# Designing a minibinder against ParB

This site on the chromosome partitioning protein ParB from Bacillota poses a mixed chemical problem. A binder must satisfy the backbone hydrogen bonds of a strand edge, cover nonpolar helix surfaces and accommodate the charges around them.

Target sequence: MNKKFGLGKGLSALIPEEDNENSDELTDKSATMIPLNNIKANESQPRRYFDNDKINELSESIKNHGIIQPLILKKENDNYTIIAGERRWRAAKQLMLKEVPAIVMDIDDKEILEISLIENIQREDLNAIEEAQAYERLLHEFSLTQEKLSERIGKSRTAISNTIRLLNLDKRVQSYIIEGVLSEGHGRAILALGDKDKQYEVAQKAIDESLSVRDVEKLIKAYLNKIDKIEEKGNEEVLKPYYKDIQEQLQDYFGTKVNINSKKNKGKIEIEYYSEEDLQRILEIINI

Starting binder: RERVTTNIFSDDPEEAVDFMVDAIREHLARGPQGPGVPIFELYYSKNVMAEVAEELLRRARAHQ

A model of the two together, with the target as the first chain:
């Protein structure tokens, strides 16, 4: 088995053997057998949905081979809180095991939360809302910048910000994403609607009619254009000279065509490029 | 046509332009795209559109 699951041999499995110079509390503690009844899930973890089929597969593996990689626990009073290995714990409970191998670590609650959230974010089965909640907690509770979070997770700042914005959706729409009935892409499209009740209405239509993300985008664009057309016919005329002037100046700097469209409820800036060299030039100009 | 598209909902024009920078970097990191006339598109709330446009212009002036 390769190391892509990372957790299960304790913290030494997360650190290459040649990297033993780590001075943290990541000591080479031997696994001990801990009663399942004394182990509790970490209530701060963002995961609210578990794939039962994958837990069943893990249970069969454990039944045949035992738990090879120990859980990572923190002791709290007379109980233990899971730092890593919640899926193995659930599978062991399904098998009615009395105890499991575990490494007990003395890590403060803030570090436990950070480690737990980072591990959960890196799993492929985390839904977009759970991922967004984890990002927000890392930014808010750990005072990480989006740049530092980007470095730790390996995703762009833009991807992280777009994921976090899903938390601004109507709670009912968020539930649809959690349940897997709507995709993250559907959620991002629906964010263009400021009205929470309209968000819900469009989400229901998307589900009822099995609309693709592209269909939802078209529906929302048509709705927003209809509103703009009714309310603000003259407003575009007042702003045209202003944006035309900025547009022309940007074209002079970028050396490519720039088009700025501003409507009451949304705007668009288009910057043409004809080569990767054009993009690199534009990047150098705007990245001060 | 191939596009570098981002949907930005930042109320801070400097952050919005930084997200454009990130989008361009991510596009360039993927390597060459197919033939055609690529279009870079950004979408904003109207409330910040003028400020984002002004921030782009300010950065372009400062570079020169």
């Amino acid at each position: 088995m390769n190391k892509k699951f990372g957790l299960g041999k304790g913290l030494s499995a997360l650190i290459p053997e040649e990297d033993n110079e780590n001075s943290d509390e990541l000591t080479d503690k031997s696994a001990t057998m801990i009663p399942l009844n004394n182990i509790k899930a970490n209530e701060s973890q963002p995961r609210r949905y578990f794939d039962n089929d994958k837990i069943n597969e893990l249970s069969e593996s454990i039944k045949n081979h035992g738990i090879i990689q120990p859980l990572i626990l923190k002791k709290e009073n007379d109980n233990y809180t899971i730092i890593a290995g919640e899926r193995r714990w659930r599978a062991a409970k399904q098998l009615m095991l009395k105890e499991v191998p575990a490494i007990v670590m003395d890590i403060d609650d803030k570090e436990i939360l950070e480690i737990s959230l980072i591990e959960n974010i890196q799993r492929e089965d985390l839904n977009a809302i759970e991922e967004a909640q984890a990002y927000e907690r890392l930014l808010h509770e750990f005072s990480l910048t989006q740049e530092k979070l980007s470095e730790r997770i390996g995703k762009s700042r833009t991807a992280i910000s777009n994921t976090i914005r899903l938390l601004n959706l109507d709670k009912r729409v968020q539930s649809y994403i959690i349940e897997g009935v709507l995709s993250e892409g559907h959620g991002r499209a629906i964010l263009a609607l400021g009205d929470k009740d309209k968000q819900y209405e469009v989400a229901q239509k998307a589900i009822d009619e099995s609309l693709s993300v592209r269909d939802v985008e078209k529906l929302i664009k048509a709705y927003l254009n209809k509103i703009d057309k009714i309310e603000e016919k003259g407003n575009e005329e007042v702003l045209k000279p202003y944006y035309k002037d900025i547009q022309e100046q940007l074209q002079d700097y970028f050396g490519t065509k720039v088009n700025i469209n501003s409507k009451k409820n949304k705007g668009k800036i288009e910057i043409e490029y004809y080569s990767e060299e054009d993009l690199q030039r534009i990047l150098e100009i705007i990245n001060i | 046509r191939e596009r570098v598209t981002t949907n930005i909902f930042s109320d801070d024009p400097e952050e919005a332009v930084d997200f454009m920078v990130d989008a361009i970097r991510e596009h360039l990191a993927r390597g060459p795209q197919g033939p055609g006339v690529p279009i870079f598109e950004l979408y904003y709330s109207k409330n910040v559109m003028a400020e984002v446009a002004e921030e782009l212009l300010r950065r372009a002036r400062a570079h020169q």

Nothing here is measured: all structures and effects on binding come from a model. Each step alters the incumbent, the best design so far. Binder positions run from 1 to 64, and all higher numbers belong to the target.

## Step 1

Q: What does F9M+R25L+E54D do to the starting design?

A: It is predicted to strengthen binding and becomes the incumbent. In the first helix, L25 keeps R25's contact with target L283 while removing a positive charge near target R157, which may relieve repulsion. In the second helix, D54 retains the hydrogen bond to target Y242 but packs less. M9, in the first strand, loses F9's contacts with target R165 and L191. No single change can take the credit.

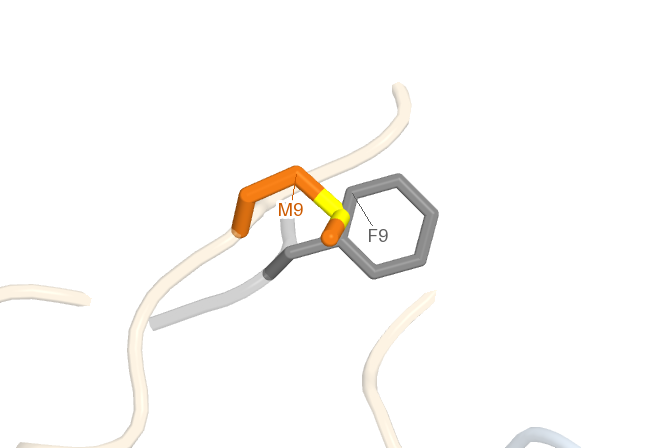
F9M, with the old side chain gray and the new one orange; target residues, blue in other close-ups, are too distant to draw. Here and below, any dashes link polar atoms that lie close in one sampled model; the description keeps to bonds found in a majority of the models.

## Step 2

Q: How does F40S+E41S+D54A fare?

A: Predicted affinity is far lower, and the model cannot place the variant reliably. In the incumbent's second strand, F40 rests against target Y273 and E41 forms a salt bridge with target K268. Serines probably replace neither contact, and alanine cannot make D54's hydrogen bond to target Y242.

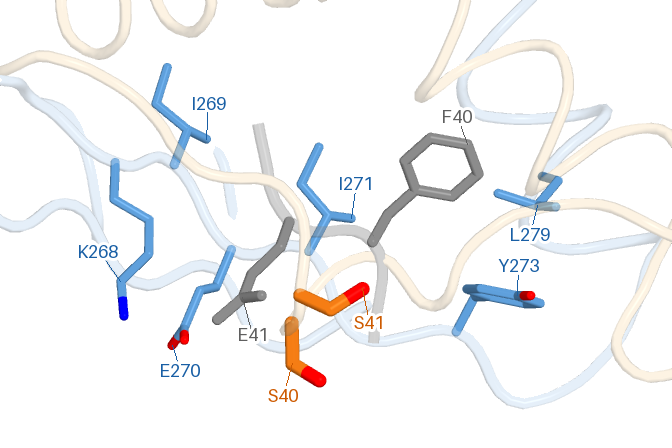
F40S+E41S laid onto the incumbent's pose, near target K268, E270, I271 and Y273.

## Step 3

Q: What happens with L42H alone?

A: The modelled interaction gets weaker. L42, in the second strand, pairs its backbone with target I269, whereas H42 only grazes target G267, K268 and I269. The more polar histidine may unsettle this pairing.

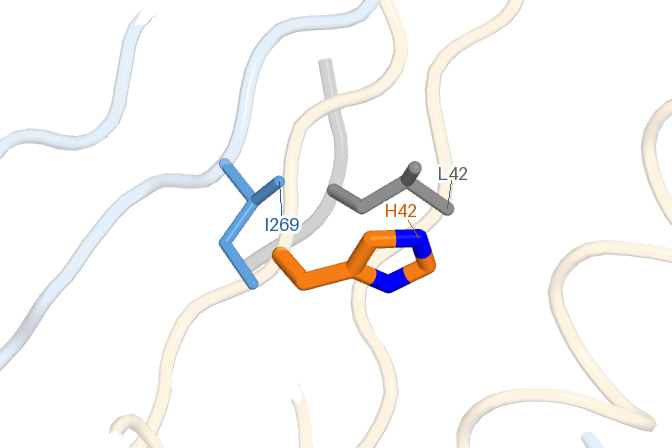
L42H beside target I269, with the old binder laid onto the new pose.

## Step 4

Q: What follows from M9F+L56V?

A: Predicted affinity increases, and both changes carry forward. The restored F9 lies against target E217 and I220, where its ring may offer better packing than M9, which has no steady partner. In the second helix, the smaller V56 keeps target L250 but loses I286.

The binder also shifts. Its F40 backbone pairs with target I269 instead of I271, and its E14 gains a salt bridge with target R157. The benefit could come from either change or from this rearrangement.

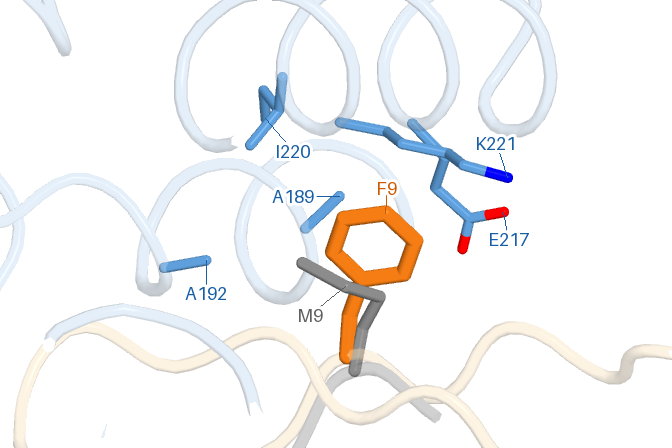
M9F overlaid in the new pose, near target A189, A192, E217, I220 and K221.

## Step 5

Q: How does N7G+M49Q+L57F compare?

A: It is much less likely to bind, by the model, and its placement is uncertain. Glycine removes the first-strand side chain that hydrogen-bonds to target K221. In the second helix, glutamine adds polarity where M49 nestles against target Y243 and I269, and phenylalanine adds bulk where L57 meets target L250 and Y253. Any of these could be responsible.

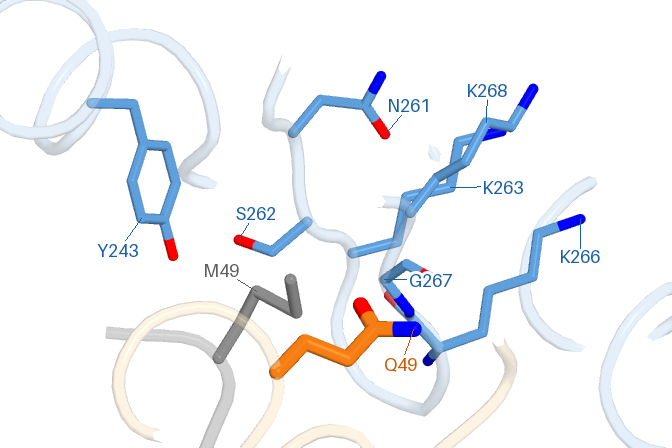
M49Q laid onto the incumbent's pose, near target Y243, S262 and G267.

## Step 6

Q: What is the effect of F40Q+Y43N?

A: Predicted affinity decreases sharply, with no dependable bound arrangement. In the incumbent's second strand, F40 contacts target I269, and Y43 lies against target K221, L224 and K266. Trading both rings for small polar amides probably sacrifices that packing.

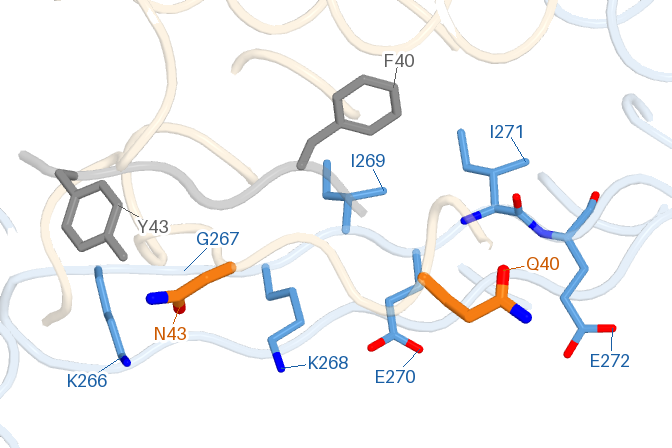
F40Q+Y43N laid onto the incumbent's pose, along target K266 through E272.

## Step 7

Q: What comes of H27Y+M49F+H63R?

A: The modelled interaction gets much weaker. These helix positions largely keep their partners: Y27 still hydrogen-bonds to target Y273, and R63 to the backbone of target E284. F49 touches more of the target strand than methionine does, adding I260, N261 and K268. Elsewhere, however, the binder's F40 loses packing with target I269, and E14 and N47 lose polar contacts. The rigid ring at 49 may displace its neighbours, though it is not tested alone.

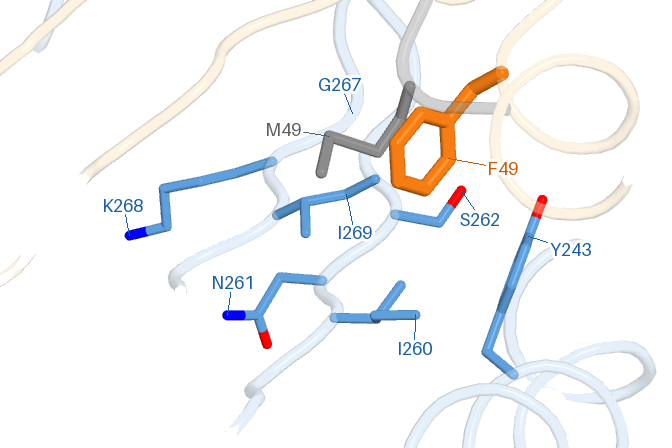
M49F among target Y243, I260, N261, S262 and I269.

## Step 8

Q: Where does G36N+I39Q+R61F lead?

A: It is predicted to weaken binding greatly, and the model settles on no convincing complex. In the incumbent's second strand, G36 pairs with the backbone of target Y273, and I39 lies across target K268 and E270. Losing glycine's flexibility or isoleucine's strand preference could disturb that stretch. In the second helix, phenylalanine cannot supply R61's hydrogen bond to target Q249.

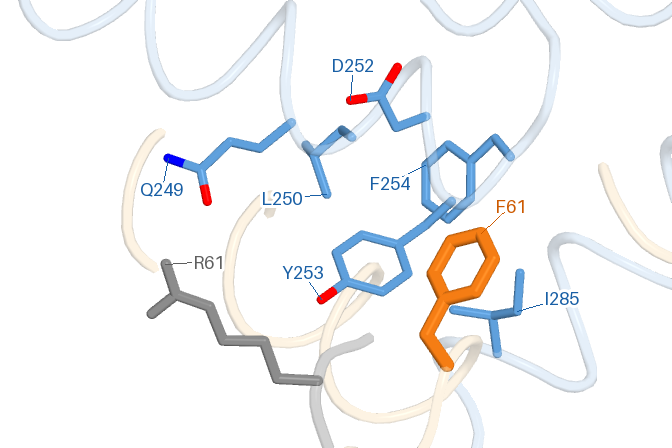
R61F laid onto the incumbent's pose, near target Q249, L250 and Y253.

## Step 9

Q: What does P38V do by itself?

A: Predicted affinity is higher, and V38 joins the incumbent. Like proline, it pairs with the backbone of target I271 and touches I271 and Y273. Valine favors strands and has the backbone NH that proline lacks, so it plausibly suits the pairing better. The binder's E2 also gains a hydrogen bond to target Y273, while P32 replaces I24 and H27 against target L279.

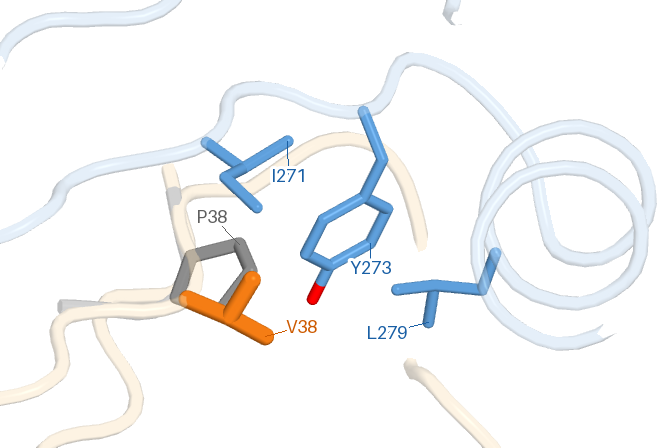
P38V beside target I271, Y273 and L279.

## Step 10

Q: How does the design respond to N7E?

A: Predicted affinity is about the same, so the incumbent stays. The hydrogen bond to target K221 becomes a salt bridge, but the new negative charge also sits near target E217. Attraction and repulsion may cancel.

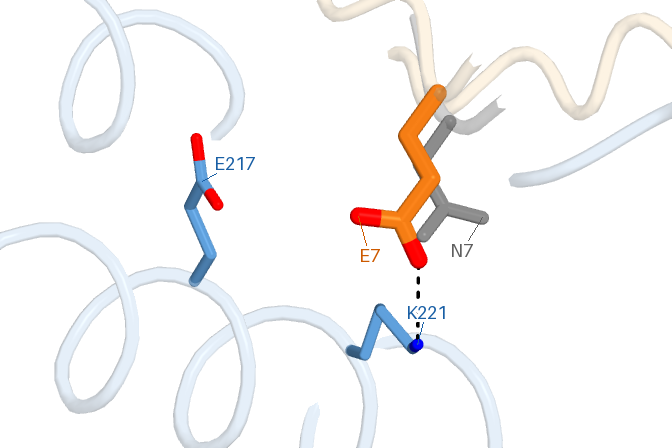
N7E with target E217 and K221.

## Step 11

Q: What results from S45E+N47D+A50E?

A: The modelled interaction is essentially unchanged, and the changes are not kept. In the loop, E45 trades serine's contact with target A192 for L193, G194, L224 and N265, while D47 loses hydrogen bonds to target S262 and K263. In the second helix, E50 adds packing against target Y242 and Y243. Gains may offset losses.

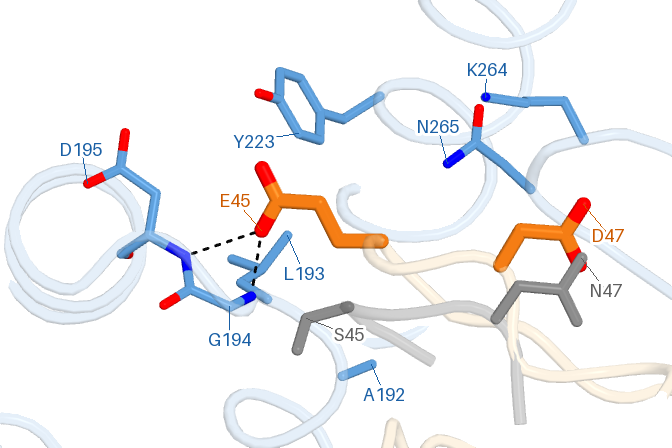
S45E+N47D near target A192, L193, G194, K264 and N265.

## Step 12

Q: How does E15D+N47L+R61Y turn out?

A: Predicted affinity decreases steeply. In the first helix, E15 hydrogen-bonds to target N162 and forms salt bridges with R165 and R188, but the shorter aspartate keeps only R165. L47 loses asparagine's hydrogen bonds, and Y61 loses the bond to target Q249 and merely brushes Y253. All three losses may contribute.

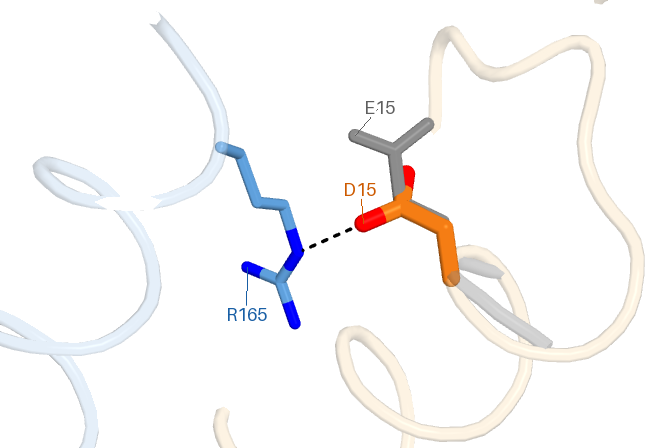
E15D beside target R165, with the old binder laid onto the new pose.

## Step 13

Q: What about G36N+R59I+R61T?

A: This variant is far less likely to bind, by the model. N36 preserves the backbone pairing with target Y273. In the second helix, I59 still touches target I286 and I288 but lacks arginine's hydrogen bond to the I286 backbone, and T61 bonds to target Y253 instead of Q249. The arginines' reach may matter, although a cost from N36 cannot be excluded.

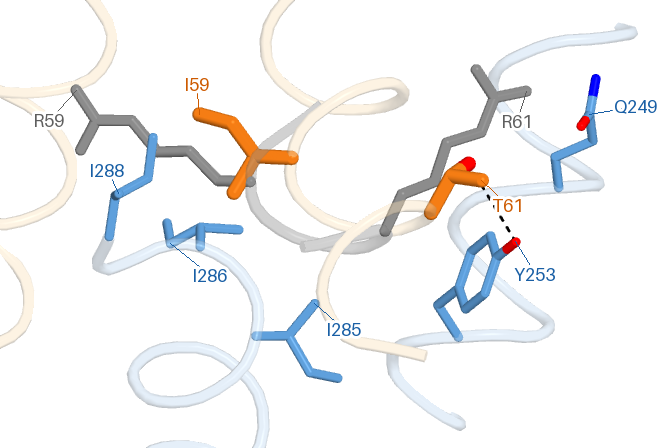
R59I+R61T near target Q249, Y253, I286 and I288.

## Step 14

Q: What happens with E14D?

A: Predicted affinity holds roughly level, and the incumbent stays. The shorter acid in the first helix still forms the salt bridge with target R157, suggesting that either length serves.

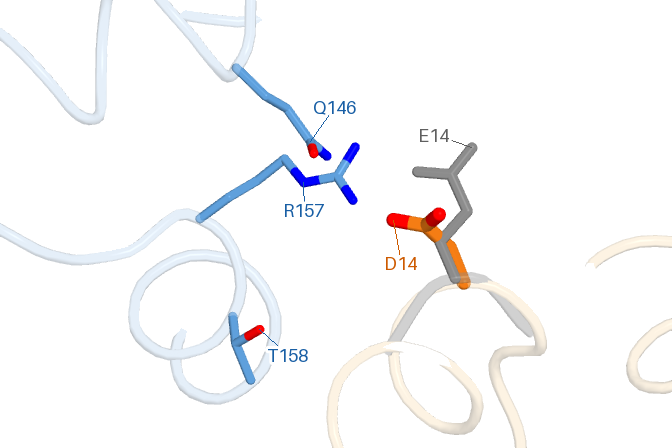
E14D with target Q146, R157 and T158.

## What this target wants

The best design carries R25L+P38V+E54D+L56V, and its predicted affinity is far higher than the starting binder's.

Final sequence: RERVTTNIFSDDPEEAVDFMVDAILEHLARGPQGPGVVIFELYYSKNVMAEVADEVLRRARAHQ

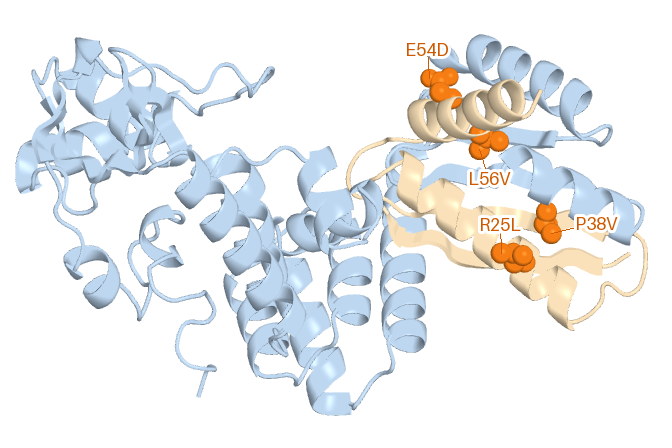
The final complex, with the target pale blue, the binder pale orange and side chains that differ from the start as orange spheres.

The predictions favor a binder strand whose positions 36, 38, 40 and 42 pair with target Y273, I271, I269 and G267. The clearest preferences are valine over proline at 38 and leucine over histidine at 42.

Less certainly, because the changes come in groups, they favor nonpolar packing from the binder's F9, L25, I39, M49, V56 and L57, and aromatic rings at 40 and 43. The favored polar contacts come from glutamate at 15, either acid at 14, a hydrogen-bonding side chain at 54, and arginines at 59 and 61.

The predictions argue against combinations that put small polar residues in place of the strand's rings, swap M49 for an amide or a ring, or remove those arginines. Extra negative charge at 7, or at 45, 47 and 50 together, brings no predicted gain.